User: The target is an archaeal YlbF family regulator. Its largely helical site mixes exposed hydrophobic side chains with acidic and basic ones, so how does a binder cover the former while accommodating the charges?

Target: MEMPLSEVIDRFVIVRLKMERIKTEDKKEEYKHYKKVIEDYKKQGFNIKQEWIDKLYETNRKIWDLEHDIRKGKEGLLGLEEVGRRAIQIREINKIRIAIKNEIVEATGSGFKDIKMNHASA

Starting minibinder, 67 residues: QSRSEERLYSLFEEAREAGRRGDRKRAKILVSAILRVARKDDSDGLFAYALYLIDKAYEEFLKAKKQ

Predicted structure:
Amino acid sequence: MEMPLSEVIDRFVIVRLKMERIKTEDKKEEYKHYKKVIEDYKKQGFNIKQEWIDKLYETNRKIWDLEHDIRKGKEGLLGLEEVGRRAIQIREINKIRIAIKNEIVEATGSGFKDIKMNHASA
Amino acid sequence: QSRSEERLYSLFEEAREAGRRGDRKRAKILVSAILRVARKDDSDGLFAYALYLIDKAYEEFLKAKKQ
């Protein structure tokens, strides 16, 4: 099964975010790859809304900002309650991310809604 | 489950018990241990799993606080 458009867009915005925040040459190849896959979908006649890209980017950015200090080992500075609150917030934002991806599947018919793709994404 | 995931789950079980007892000192140690294990592999998936486990352990702290 070819990667659904919703997953392609999600991976595209994640790579874009990583490039912006990590500033590494290693992500430019991945960025170009997913950008090309999106363009190939457009050539097939899919109407790809910019608002999907923007919403997925913003959702992923929020998760990244909540995770940043925890990834850097600063949980001691944040404290137990703040780490817990951020973990819960990330779960709630992931629900929004999944809802956006499901909206893309519904609108485009790319992918299968009846497949159990409701698992938290990695 | 991978060995790292099994290790995280074991630490989570201890963190869940500490949360049910309201043992904040123990919970801090266990949460830090969970995050240290997840960071060691530099894996986005393992880190996401660690945060999921911390979410679940924190829910036990919240339940104990309301009792």

Expert: It starts with helix 2 against target I70, E75 and L80, and helix 3 running from target E67 and R71 to E81 and R91. All structures and binding outcomes here are in silico predictions rather than measurements.

User: What does the binder mutation L51→K do?

Expert: Predicted binding is far weaker. L51, on helix 3, packs against target E67 and I70, whereas the mutant cannot be placed reliably. Burying a charge beside I70 is probably costly.

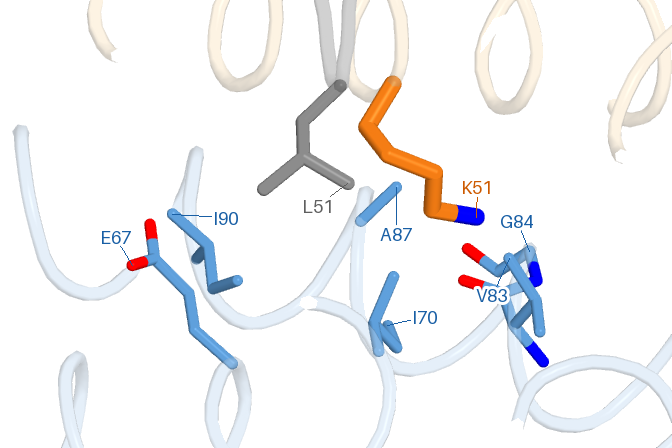
L51→K overlaid on the parent's pose near target E67 and I70, with the old side chain gray, the new orange and target residues blue. Dashes in these pictures mark polar contacts in a single prediction; the description keeps to bonds found in a majority of the models.

User: And R24→N + F47→R + L51→K?

Expert: This greatly underperforms in silico, again with an uncertain pose. It removes R24's salt bridge to target E81 and F47's packing on target E67, I70 and R71, but L51→K alone could explain the result.

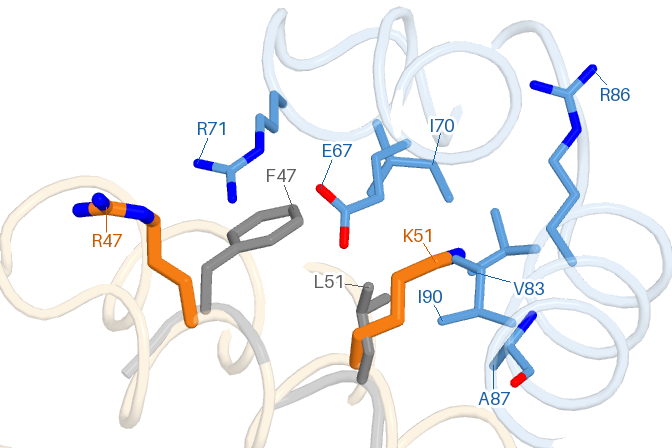
L51→K and F47→R overlaid on the parent's pose near target E67, I70 and R71.

User: What about S32→F on helix 2?

Expert: It is predicted to strengthen binding. Serine only grazes target E75, while phenylalanine lies across E75, G76, G79 and L80. Glycines leave backbone exposed, which likely suits a flat ring. Binder Y58 also gains target L80, though L51 loses I70. This becomes the parent.

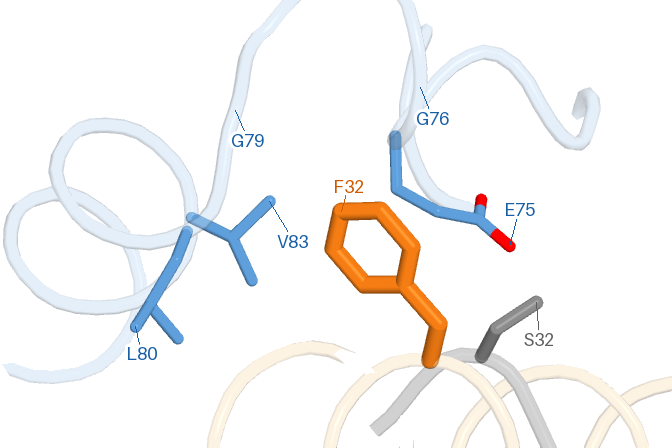
S32→F with target E75, G76, G79 and L80.

User: How does K28→F + D44→E + F61→Y fare?

Expert: It is predicted to bind much worse. F28 adds target G79 to the lysine's L80 contact, E44 keeps the salt bridge to target R71, and Y61 hydrogen-bonds to target E81. However, binder F32 loses G79 and Y58 loses L80. The new rings may compete with existing ones, but no mutation is isolated.

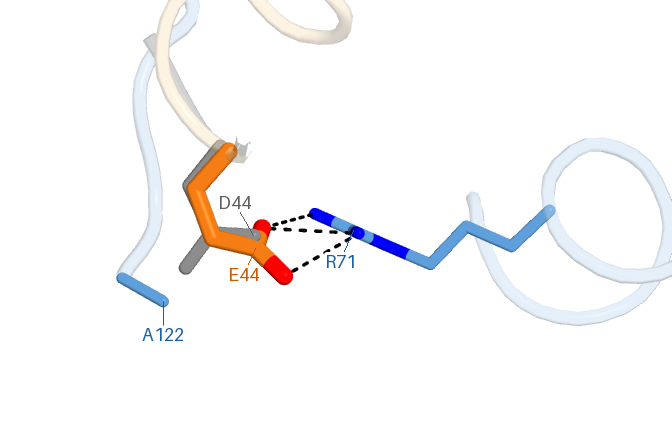
D44→E with target R71 and A122.

User: And Y52→F?

Expert: That is predicted to be neutral, so the parent stays. Neither ring makes lasting contact with the target from this helix 3 position, which probably makes the hydroxyl dispensable here.

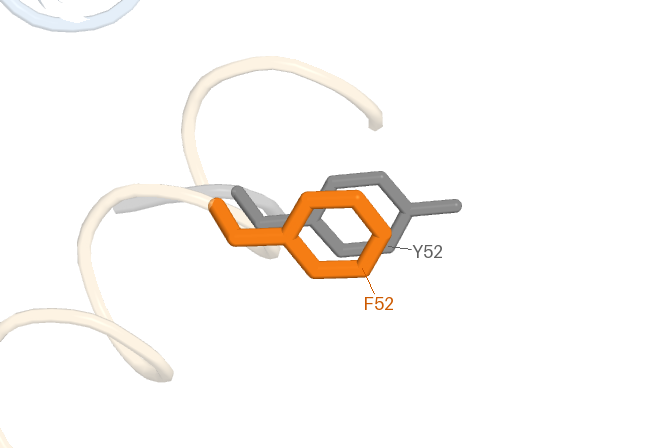
Y52→F, with no target residue near enough to draw.

User: What happens with F47→Q?

Expert: Predicted binding is essentially unchanged, and F47 stays. Glutamine trades the ring's packing on target E67 and I70 for a hydrogen bond to R71, while binder L51 regains I70. These changes may offset each other.

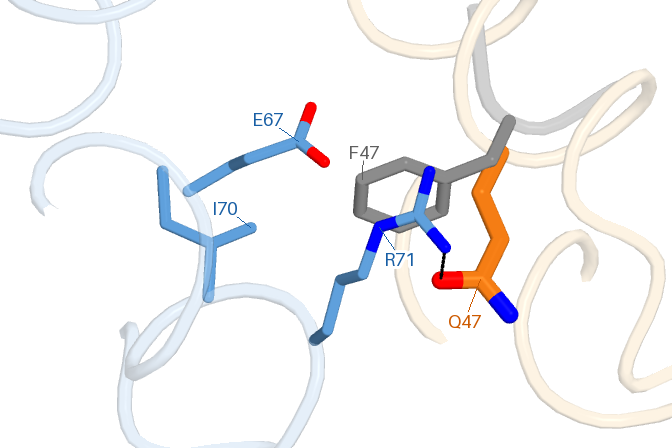
F47→Q with target E67, I70 and R71.

User: How about L8→V + D55→S + K56→I?

Expert: This trial outperforms the parent in silico and replaces it. S55 keeps the aspartate's packing on target A87, I88 and R91, with a hydrogen bond to R91 replacing the salt bridge. I56 only brushes R91 but removes a positive charge beside it. Binder L51, Y52 and I54 gain target I70, R91 and A87 respectively. Less repulsion and a smaller side chain may let helix 3 settle closer, though the credit cannot be divided. Position 8, on helix 1, has no lasting target contact either way.

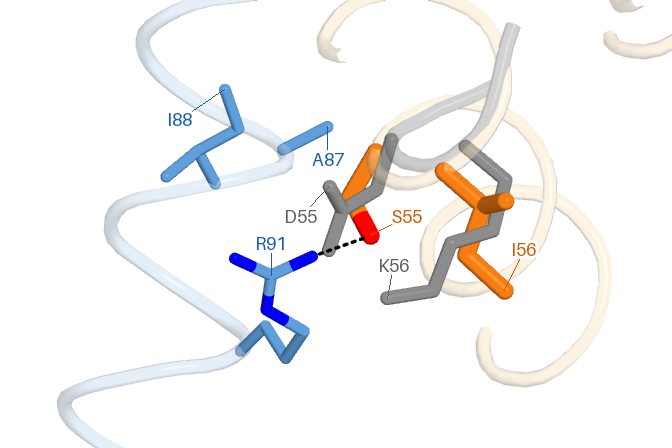
D55→S and K56→I with target A87, I88 and R91.

User: What of D44→Y + F47→K + Y58→N?

Expert: The combination is predicted to be strongly deleterious. Y44 forfeits the salt bridge to target R71, and K47 loses the ring's contacts. N58 keeps target G84 and I88 but no longer reaches L80 or E81. Helix 3 thus loses contacts at both ends of the site, which may explain the drop.

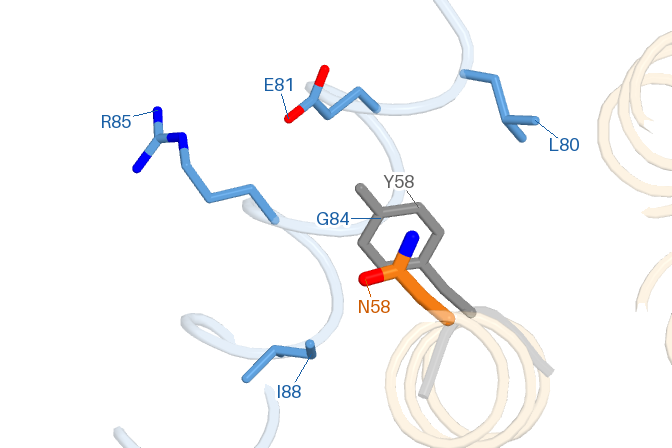
Y58→N with target L80, E81, G84, R85 and I88.

User: And Y49→Q?

Expert: It binds about equally well in the predictions, so Y49 remains. Packing on the target's loop residue H119 disappears, as does binder D44's bridge to R71, while binder R39 gains a hydrogen bond to R71's backbone. Neither lost contact appears essential.

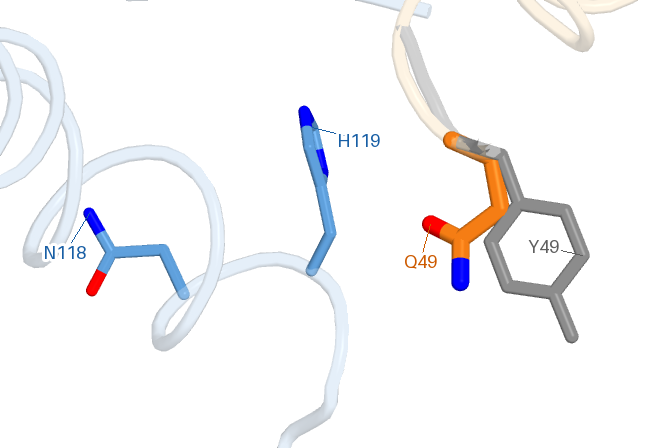
Y49→Q with target N118 and H119.

User: What does L35→A + R39→N + F47→V do?

Expert: Predicted binding holds level, leaving the parent in place. A35 and V47 both lose target I70. N39 gives up the salt bridge to target E75 but preserves the hydrogen bond to I70's backbone. This region seems to tolerate smaller side chains.

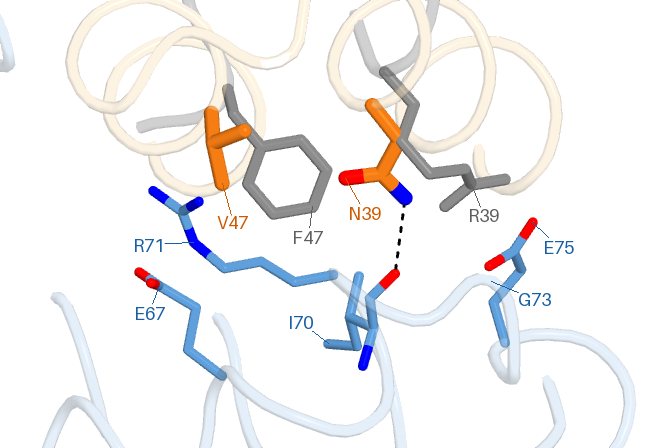
R39→N and F47→V with target E67, I70, R71, G73 and E75.

User: And F32→T + A48→W + Y58→N?

Expert: These are predicted to weaken binding sharply. T32 merely skims target E75, and N58 retains only target G84. Where alanine had no stable contact, W48 packs on target I63, N94 and R97 and hydrogen-bonds to E67. That apparently cannot offset losing the rings around target L80.

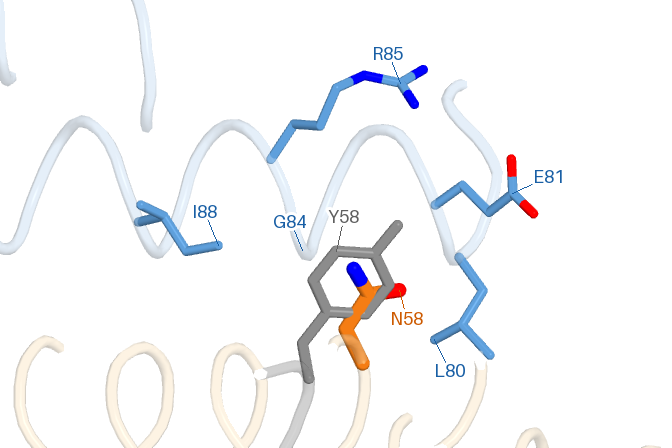
Y58→N with target L80, E81, G84, R85 and I88.

User: How does R24→S + F32→H + F47→Y compare?

Expert: It is predicted to bind worse. S24 loses the bridge to target E81. H32 hydrogen-bonds to target E75 but leaves G76, G79 and L80. Y47 keeps its packing and adds hydrogen bonds to the backbone of target I70 and R71. The new polar contacts seemingly fail to repay the losses.

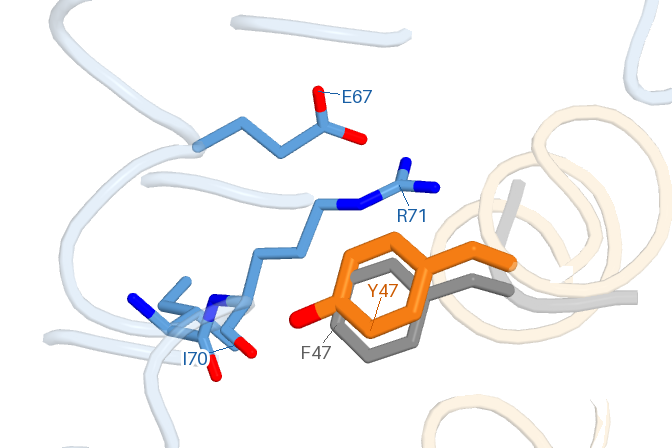
F47→Y with target E67, I70 and R71.

User: What about R24→K?

Expert: The swap is predicted to be neutral and is not kept. Lysine preserves the salt bridge from helix 2 to target E81, so either positive side chain seems to serve.

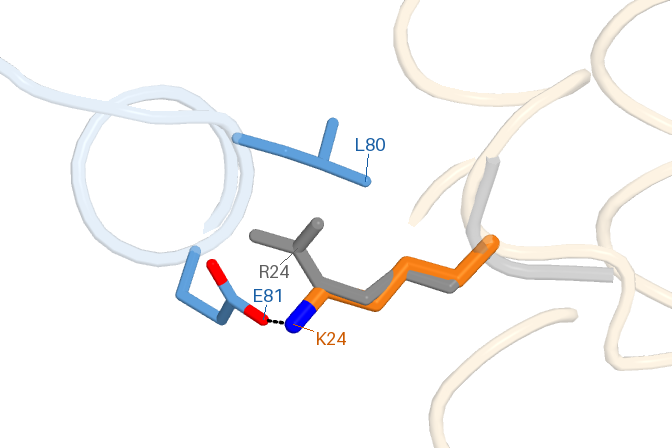
R24→K with target L80 and E81.

User: And F61→L?

Expert: Predicted binding barely moves, and F61 stays. Phenylalanine grazes target E81 and leucine grazes L80, suggesting that this helix 3 position is peripheral.

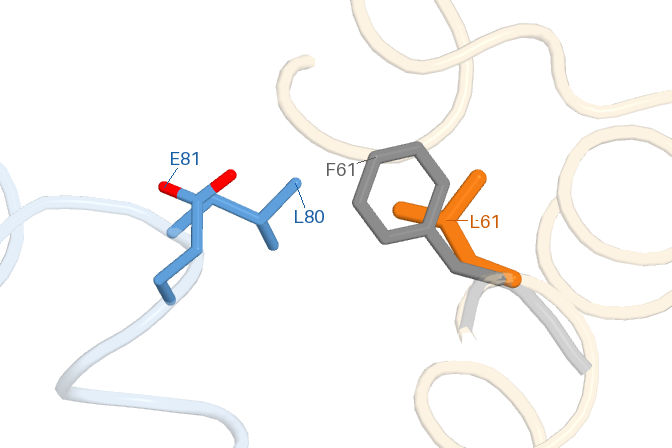
F61→L with target L80 and E81.

User: What happens with L35→K + L51→F + S55→N?

Expert: Predicted binding is much weaker, with no trustworthy pose. In the parent, both leucines touch target I70, and S55 sits against A87, I88 and R91. Added charge at 35 or bulk at 51 and 55 could disrupt the fit, but the cause is unresolved.

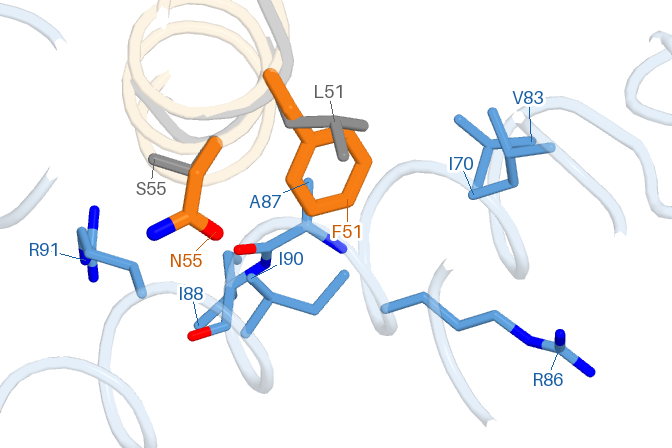
S55→N and L51→F overlaid on the parent's pose near target I70, A87, I88 and R91.

User: And F32→T + Y52→E + E59→A?

Expert: It underperforms in silico. E52 forms a salt bridge to target R91 while A59 gives one up. T32 again loses target G76, G79 and L80, and binder K28 loses L80 too. The uncovered patch is a plausible cause, though not an isolated one.

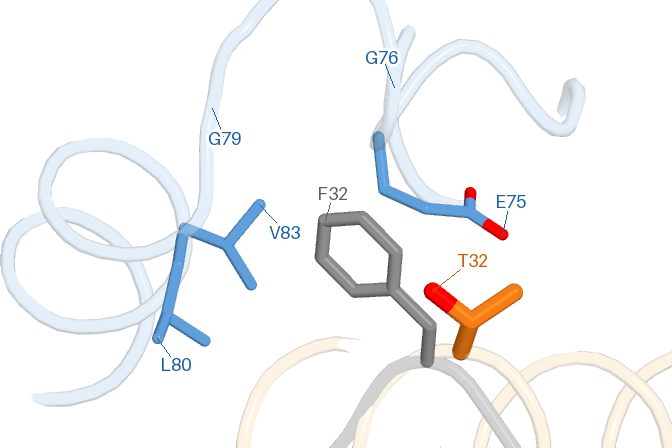
F32→T with target E75, G76, G79, L80 and V83.

User: Which design is best overall, and what does this target want?

Expert: The best carries L8→V + S32→F + D55→S + K56→I and is predicted to bind far better than the start, with a confidently modelled interface.

Its sequence: QSRSEERVYSLFEEAREAGRRGDRKRAKILVFAILRVARKDDSDGLFAYALYLISIAYEEFLKAKKQ

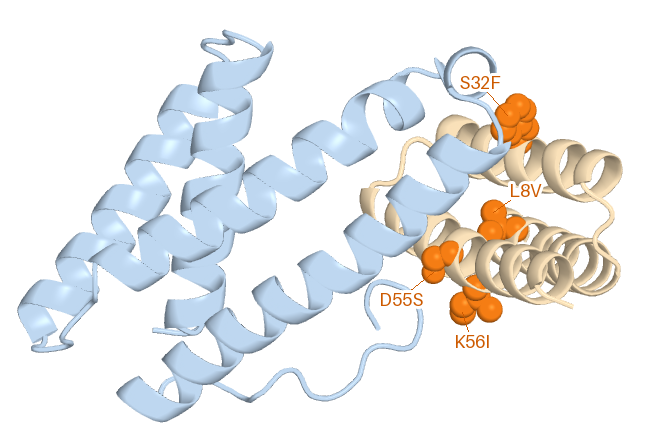
The whole final complex, with the target pale blue, the binder pale orange and side chains differing from the start as orange spheres.

The predictions favor a hydrophobic ring at binder position 32, across target G76, G79 and L80, and leucine at 51, against target E67 and I70. They also appear to favor tyrosine at 58, spanning target L80 to I88, although its replacement always accompanies other mutations.

Near target R91, the favored combination is a small polar residue at binder 55 and an uncharged one at 56, with E59 supplying a salt bridge. Arginine or lysine at binder 24 pairs with target E81. Binder positions 35, 39, 47, 49, 52 and 61 accept at least some substitutions.

The predictions argue against lysine at 51 and, less directly, against shrinking the rings at 32 and 58 or trading their packing for extra hydrogen bonds.